The target is a response regulator receiver domain-containing protein from the Terrabacteria group. The site of interest spans several of its helices and neighbouring loops, and the binder is a helical minibinder of 79 residues.

Target sequence: MADVRVLVVDDQEPFRRAIAAVVAETDGFVVVASSPSGEESLLSVARLRPDLVLMDVNLPGIDGIEATRRITLAADPPVVVLLSTYDQDEFDLSGCGAAAYLAKAAFGPDRLAAEWAAATSPPIHPEAPACRTRPPPAPTEARRRRPEC

Starting binder: SRRQERRILRAMRRRVSPGLARDVERHLRAFRSGRISAEELIRRVEALVERRRSEVGSRAAEARELLLHYTLVQLAADQ

The predicted pose of the binder on its target:
Amino acid sequence: MADVRVLVVDDQEPFRRAIAAVVAETDGFVVVASSPSGEESLLSVARLRPDLVLMDVNLPGIDGIEATRRITLAADPPVVVLLSTYDQDEFDLSGCGAAAYLAKAAFGPDRLAAEWAAATSPPIHPEAPACRTRPPPAPTEARRRRPEC
Amino acid sequence: SRRQERRILRAMRRRVSPGLARDVERHLRAFRSGRISAEELIRRVEALVERRRSEVGSRAAEARELLLHYTLVQLAADQ
């Protein structure tokens, strides 16, 4: 079974190193690159096609929310999980396409694995209005109705 | 914020040790009062992790502790 290929994005080298170390020590995950900026992360996603991007919110230039929006608008995007020193309730994540938000203080092998599993599992409940556009209908009948947003 | 900082320190005291949390609080206080620079604060918290290396038990746990410490430094510098 192939490992989950992870891109780590953080402009602060100590955080970038520590996050990469957590990933490397998590069974089934491998770091394929790390990027110091949102701009470089866009290039790395296009070149390396990671499965998962761990994206710091507070980046100079384009921030992690905007970088995530651009990444998730592409076809077949990676899963993006936002990381920040701040708690999730300090950000509005609607519309950006991130699968999850995690405070860096809560980040570790168990949380990494759990967020990946949650992001790759089918939804159990009807989804809220998505950060992305409405999914296209299946060639057969619709899988389920969702509320208009 | 000071709320996030306090939560992390409480978790550190409960999950690691009261002594570690007290040492970290002392260094944060020195930084906020201007007695030490941000660079010196980083060095001091990294030394705390180094002194605990034999107790941490794994590279994953060490990386986790570093994330906690760097998060506290970032929160203090933002205030």
């Amino acid at each position: 079974m192939a490992d989950v290929r992870v891109l780590v994005v953080d402009d602060q080298e100590p955080f970038r190193r520590a996050i990469a170390a957590v990933v490397a020590e998590t069974d089934g995950f491998v770091v394929v690159a790390s990027s110091p900026s949102g701009e470089e992360s866009l290039l790395s996603v296009a070149r390396l096609r990671p499965d998962l991007v761990l994206m710091d919110v507070n980046l100079p230039g384009i921030d992690g929310i905007e970088a995530t929006r651009r990444i998730t608008l592409a076809a077949d995007p990676p899963v993006v999980v936002l990381l920040s020193t701040y708690d999730q309730d300090e950000f509005d994540l609607s519309g950006c396409g991130a699968a999850a938000y995690l405070a860096k203080a809560a980040f570790g092998p168990d949380r990494l694995a759990a967020e990946w599993a949650a992001a790759t599992s089918p939804p159990i409940h009807p989804e809220a209005p998505a950060c992305r556009t409405r999914p296209p209908p299946a060639p057969t009948e619709a899988r389920r109705r969702r509320p208009e947003c | 914020s000071r709320r996030q900082e306090r939560r992390i320190l409480r978790a550190m005291r409960r999950r690691v040790s009261p002594g570690l949390a007290r040492d970290v609080e002392r260094h944060l206080r020195a930084f906020r009062s201007g007695r030490i620079s941000a660079e010196e604060l980083i060095r001091r918290v990294e030394a705390l992790v180094e002194r605990r290396r034999s107790e941490v038990g794994s590279r994953a746990a060490e990386a986790r502790e570093l994330l906690l410490h760097y998060t506290l430094v970032q929160l203090a510098a933002d205030q």

On the target, Pro14, Phe15, Ala18, Ala21 and Val22 form a nonpolar helical face, with Glu25 at one end. Nearby lie Ala105, Phe107 and a more polar loop carrying Thr85, Tyr86 and Asp87. The starting binder lays helix 4 across this surface, while its helix 1 reaches the polar loop and Ala105.

All structures and outcomes here are computed predictions, and none comes from an experiment. Each variant is compared with the parent sequence, meaning the best design up to that point.

The first variant changes binder alanine 11 to methionine and threonine 71 to serine, and is predicted to be advantageous. On helix 1, Met11 just reaches target Ala105, where alanine had no steady contact. On helix 4, Ser71 still rests against target Thr85 despite having lost a methyl group, and binder Gln74 moves its hydrogen bond from target Gln12 to Thr85. Either edit could be responsible, and both enter the parent sequence.

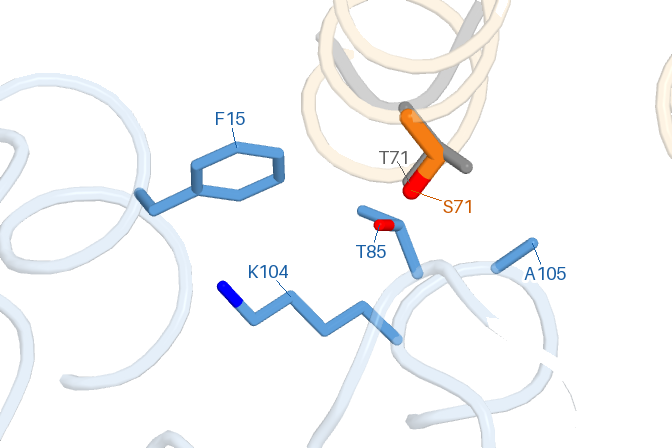
Threonine 71 to serine, with the old side chain gray, the new one orange, and target Phe15, Thr85, Lys104 and Ala105 blue. Dashes in these pictures mark polar contacts in a single prediction; the description keeps to bonds found in a majority of the models.

Changing leucine 66 to glutamine and serine 71 to leucine is predicted to be severely damaging. In the parent, Leu66 grazes target Ala18 and Ser71 lies against target Thr85, but the variant cannot be placed reliably on the target. Crowding at position 71 is one possible cause. The parent stays.

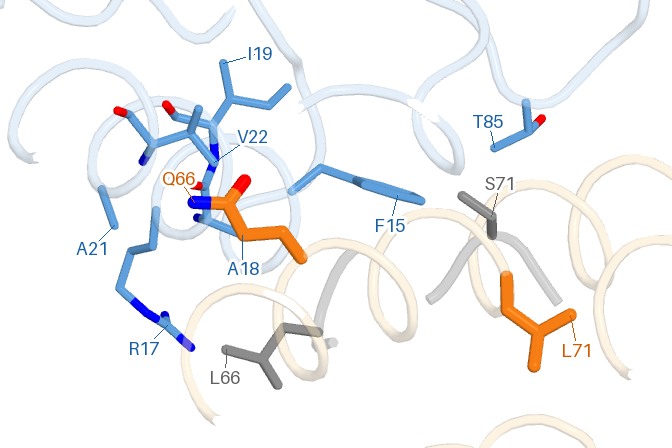
Serine 71 to leucine and leucine 66 to glutamine, overlaid on the parent's pose near target Phe15, Ala18 and Thr85.

With arginine 7 to lysine and alanine 60 to valine, predicted binding is weaker. Binder Arg7 forms a salt bridge with target Asp87, which the shorter lysine hardly reaches. Val60 keeps alanine's contacts with target Glu25 and Pro109, although binder Arg64 comes away from Pro109. Preserving a charge does not always preserve a salt bridge, and that loss may explain the result.

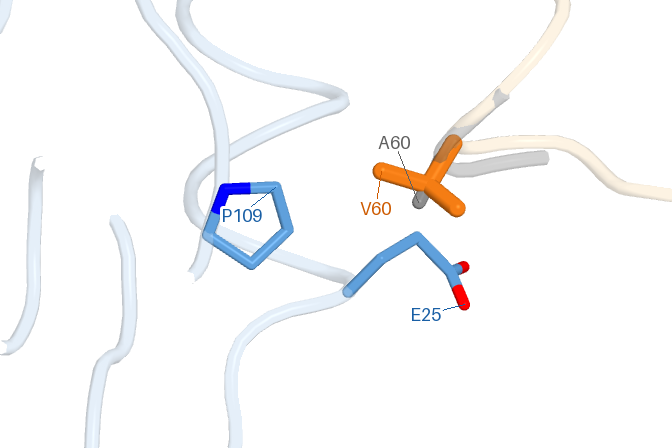
Alanine 60 to valine, beside target Glu25 and Pro109.

The pairing of glutamine 4 to histidine with serine 71 to threonine scores far below the parent. Binder Gln4 normally hydrogen bonds to the backbone of target Thr85 and lies against Tyr86 and Asp87, whereas this variant has no dependable pose. Since the starting design accommodates Thr71, suspicion falls on the histidine, though the edits are not separated.

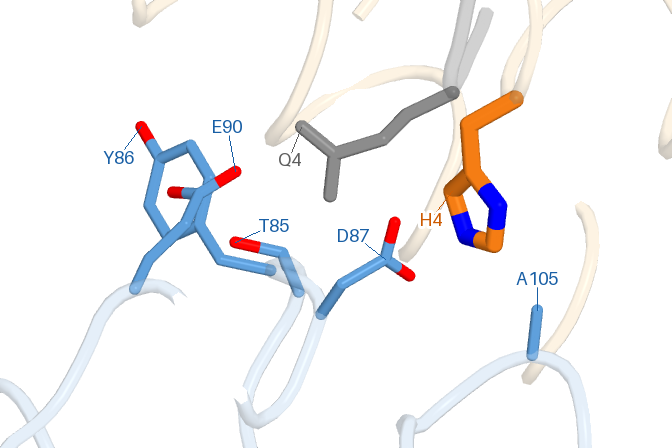
Glutamine 4 to histidine, near target Thr85, Tyr86, Asp87 and Glu90.

Next come arginine 7 to leucine and glutamate 46 to aspartate, which are predicted to be very harmful. No trustworthy complex emerges. Binder Glu46, on helix 3, has no steady target contact in the parent, so the simpler inference is that leucine cannot replace the salt bridge to target Asp87.

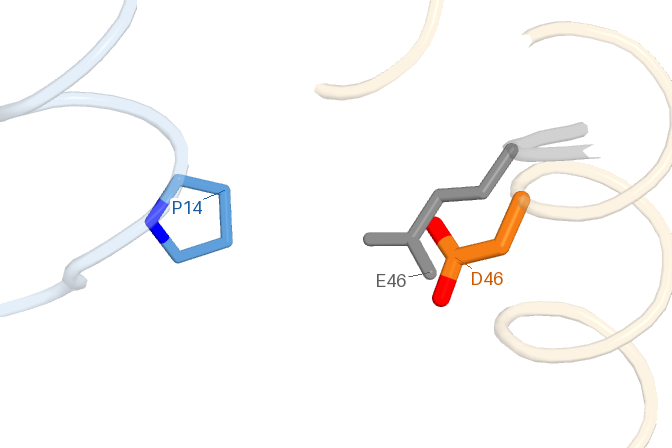
Glutamate 46 to aspartate, with target Pro14.

Glutamate 55 to valine with arginine 64 to glutamate is predicted to be tolerated, scoring about level with the parent. Position 55 has no lasting target contact either way, and Glu64 lies against target Gly108 and Pro109 as arginine does. That contact seems not to require a positive charge. The parent is retained.

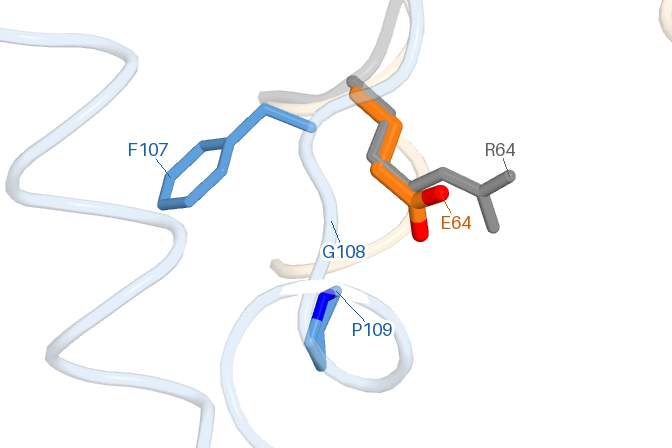
Arginine 64 to glutamate, beside target Phe107, Gly108 and Pro109.

When glutamate 46 goes to glutamine and serine 71 to glycine, predicted affinity is much lower, and the binder's placement becomes uncertain. Glycine removes the side chain that meets target Thr85 and tends to loosen helices, either of which could unsettle helix 4. A contribution from position 46 cannot be excluded.

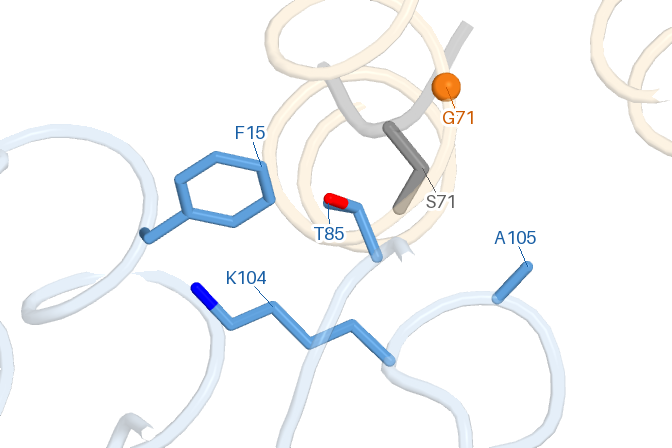
Serine 71 to glycine, overlaid on the parent's pose among target Phe15, Thr85, Lys104 and Ala105.

A variant carrying glutamate 62 to alanine and histidine 69 to phenylalanine scores above the parent. Neither helix 4 position holds a steady target contact before or after, and binder Ser71 eases away from target Thr85, so the contacts do not explain the gain. Alanine's preference for helices or better packing within the binder might contribute. Both edits are carried forward.

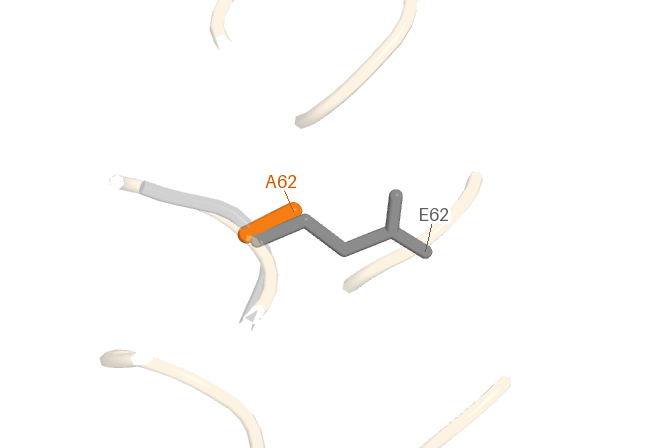
Glutamate 62 to alanine, with no target residue near enough to draw.

Predicted binding is far weaker after glutamine 4 to arginine and serine 71 to leucine. Arg4 still meets target Tyr86 but gives up Asp87 and the hydrogen bond to the Thr85 backbone. Leu71 presses on target Phe15, Thr85, Lys104 and Ala105, which serine only brushes. Meanwhile binder Ile8 leaves target Ala105, and binder Arg64 leaves target Gly108 and Pro109. Added bulk may make local contacts while prying others apart.

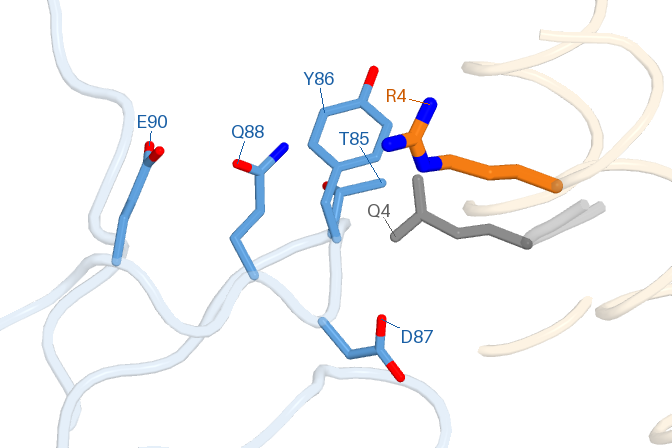
Glutamine 4 to arginine, near target Thr85, Tyr86, Asp87 and Glu90.

On its own, arginine 64 to tyrosine is predicted to be harmful. Tyr64 hydrogen bonds to the backbone of target Ala105 and leans on Phe107, but abandons Gly108 and Pro109. The new interactions apparently do not repay the loss of the old ones.

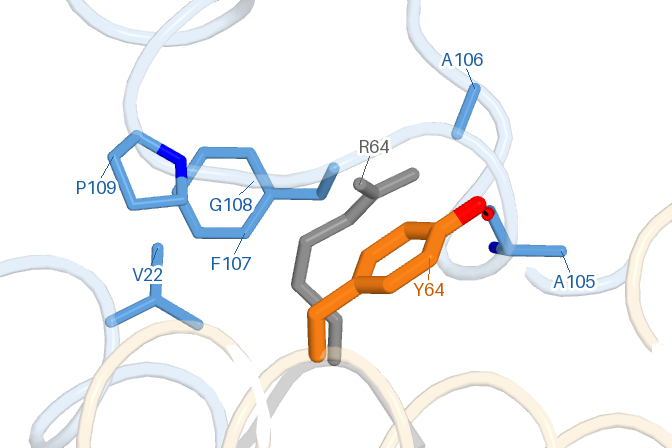
Arginine 64 to tyrosine, with target Val22 and Ala105 through Pro109.

Alanine 60 to proline, together with leucine 66 to methionine, scores below the parent. Pro60 keeps target Glu25 but loses target Pro109, Met66 only skims target Ala18 as leucine does, and binder Tyr70 slips off Ala18. Proline's constrained backbone may distort the beginning of helix 4.

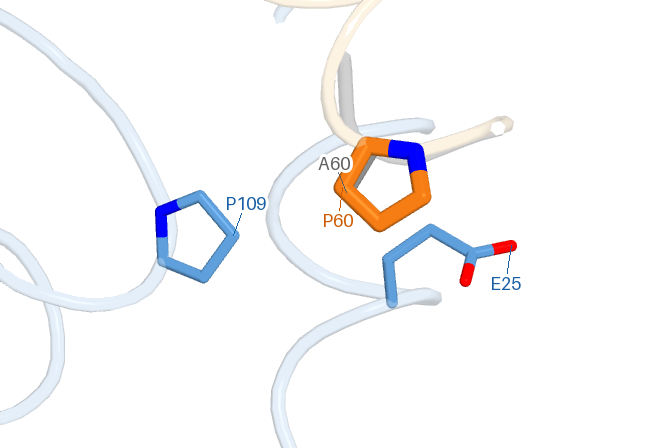
Alanine 60 to proline, beside target Glu25 and Pro109.

Combining glutamate 5 to isoleucine with arginine 64 to glutamate is predicted to be helpful. Position 5 makes no steady target contact in either form, and Glu64 stays against target Gly108 and Pro109. Binder Met11 settles onto target Ala105 and Ala106, while binder Leu68 leaves Ala105. The earlier variant with Glu64 was neutral, which hints at a role for Ile5, but the background differs too. Both edits join the parent sequence.

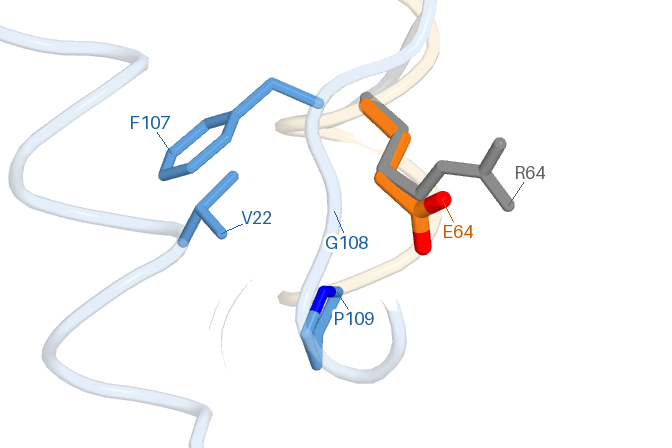
Arginine 64 to glutamate, among target Val22, Phe107, Gly108 and Pro109.

Changing leucine 67 to valine lowers predicted affinity. From the middle of helix 4, Leu67 reaches target Phe15, Ala18, Ile19 and Phe107. Valine keeps Ala18 and Ile19 and picks up target Lys104, but misses the aromatic rings. It is probably too short to fill this hydrophobic patch.

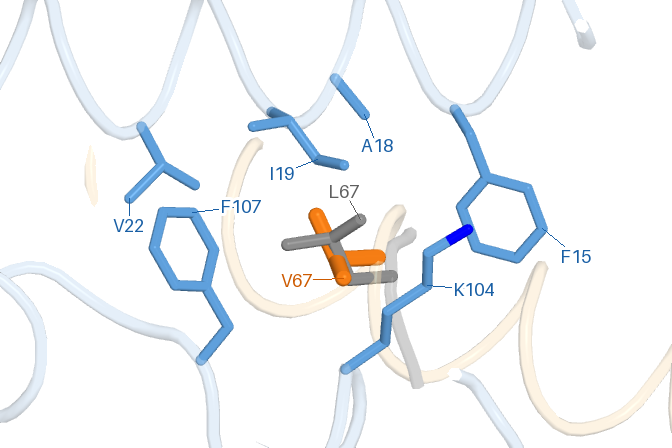
Leucine 67 to valine, among target Phe15, Ala18, Ile19, Lys104 and Phe107.

The single edit of glutamate 64 to glutamine is predicted to be damaging. Gln64 meets the same target residues, Gly108 and Pro109, but binder Met11 loses its hold on target Ala105 and Ala106 as binder Leu68 returns to Ala105. The effect may be indirect, since the contacts at position 64 do not account for it.

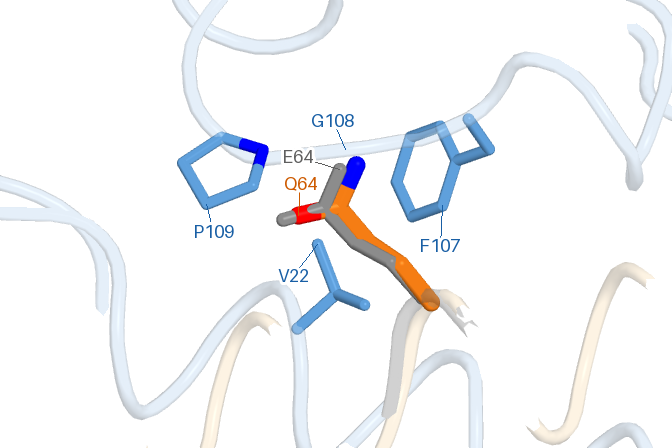
Glutamate 64 to glutamine, near target Val22, Phe107, Gly108 and Pro109.

With valine 56 to glutamate, predicted binding is much stronger. Neither residue at this helix 3 position makes steady contact with the target. Elsewhere, binder Gln4 trades its hydrogen bond with the target Thr85 backbone for one with Glu90, and binder Met11 leaves target Ala106. The gain belongs to this edit, but those shifts do not clearly explain its size. Glutamate suits a helix better than branched valine does, so it may steady the fold. Glu56 is carried forward.

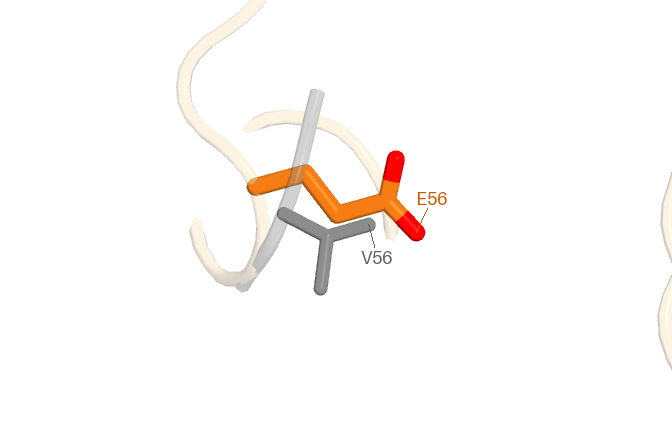
Valine 56 to glutamate, with no target residue within drawing range.

Glutamine 4 to arginine plus glutamine 74 to leucine scores far below the new parent. Arg4 forms a salt bridge with target Glu90 and shifts its packing from Asp87 to Tyr86. Leu74 still lies against target Phe15 and Thr85 but cannot make glutamine's hydrogen bond to Thr85, and binder Ser71 also loses Thr85. Depriving that threonine of a polar partner may be costly, although Arg4 could share the blame.

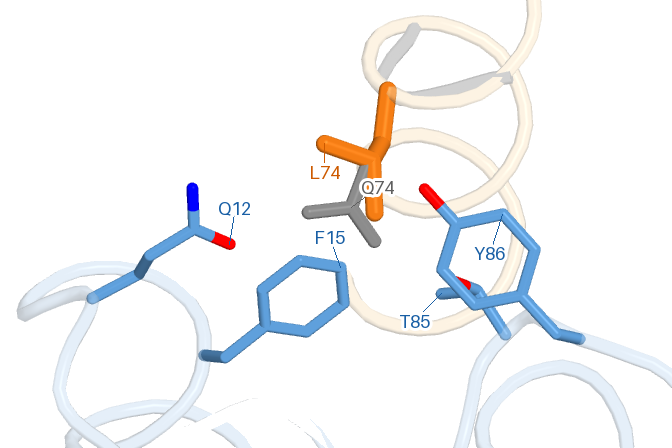
Glutamine 74 to leucine, among target Gln12, Phe15, Thr85 and Tyr86.

For arginine 59 to glutamate, predicted affinity is lower. Both side chains sit against target Glu25, so charge is the likely explanation: a positive residue beside an acid has become a negative one that repels it.

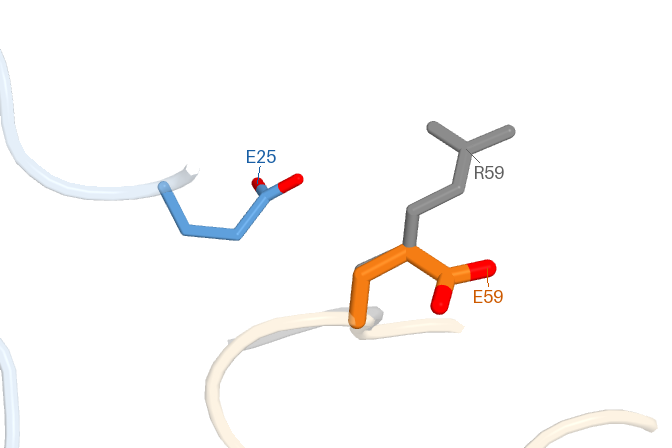
Arginine 59 to glutamate, beside target Glu25.

Isoleucine 8 to leucine with arginine 51 to glutamate is predicted to be harmless, with essentially no change. Leu8 covers target Ala105 as isoleucine does, and position 51 on helix 3 has no steady target contact either way. Similar hydrophobic side chains appear interchangeable at position 8. Neither edit is adopted.

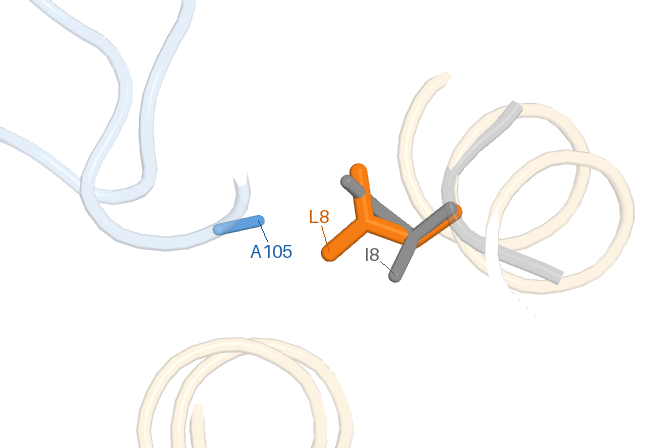
Isoleucine 8 to leucine, beside target Ala105.

Changing tyrosine 70 to tryptophan is predicted to be highly damaging. Either ring rests on target Pro14 and Phe15. Farther away, binder Gln4 switches from target Glu90 back to the Thr85 backbone, and binder Ala60 gains contact with target Pro109. The larger ring may shift the whole binder, though the local contacts leave so large a loss unexplained.

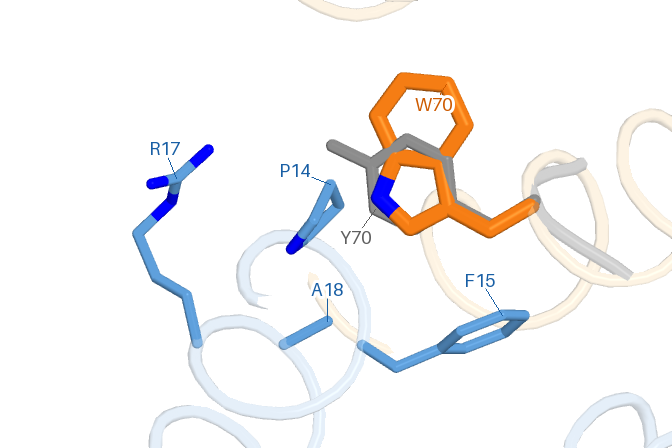
Tyrosine 70 to tryptophan, near target Pro14, Phe15, Arg17 and Ala18.

The best design overall is the parent sequence established by valine 56 to glutamate. It differs from the start by Ile5, Met11, Glu56, Ala62, Glu64, Phe69 and Ser71, scores far above it, and has a confidently predicted interface.

Final binder: SRRQIRRILRMMRRRVSPGLARDVERHLRAFRSGRISAEELIRRVEALVERRRSEEGSRAAAAEELLLFYSLVQLAADQ

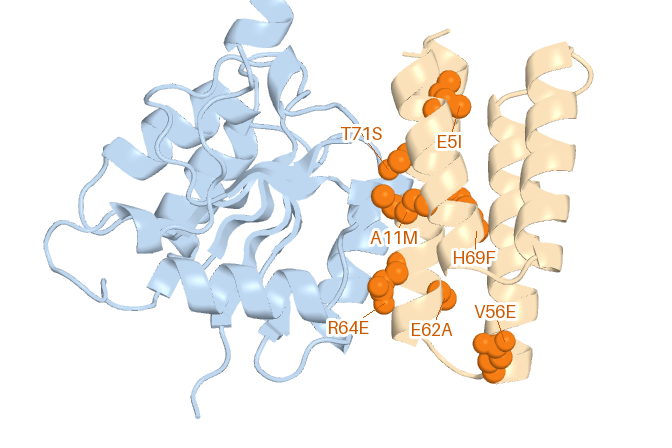
The final complex, with the target pale blue, the binder pale orange and the side chains that differ from the start as orange spheres.

Against this target, the predictions favor a helix with a closely fitted hydrophobic centre and polar residues on either side. Binder position 67 does best with leucine's reach toward target Phe15 and Phe107, and position 70 with tyrosine against target Pro14 and Phe15. Beside target Thr85, the favored arrangement is a small serine at 71 and a hydrogen-bonding glutamine at 74, though that evidence comes from paired edits. Toward the other end, arginine at 59 suits target Glu25, and glutamate at 64 fits against target Gly108 and Pro109. Binder Ala63, Leu75 and Asp78 also line the interface but are untested.

On helix 1, the predictions favor glutamine at 4 for target Glu90, arginine at 7 for target Asp87, and nonpolar side chains at 8 and 11 over target Ala105. In the final model, binder Arg15 also hydrogen bonds to the target Ala105 backbone, and binder Glu46 on helix 3 pairs with target Arg17. Positions without steady target contact deserve attention too, above all glutamate at 56.

The single edits argue against valine at binder position 67, tryptophan at 70, glutamate at 59, and tyrosine or glutamine at 64. With less certainty, the paired edits argue against leucine or glycine at 71, proline at 60, leucine at 74, and replacing Gln4 or Arg7.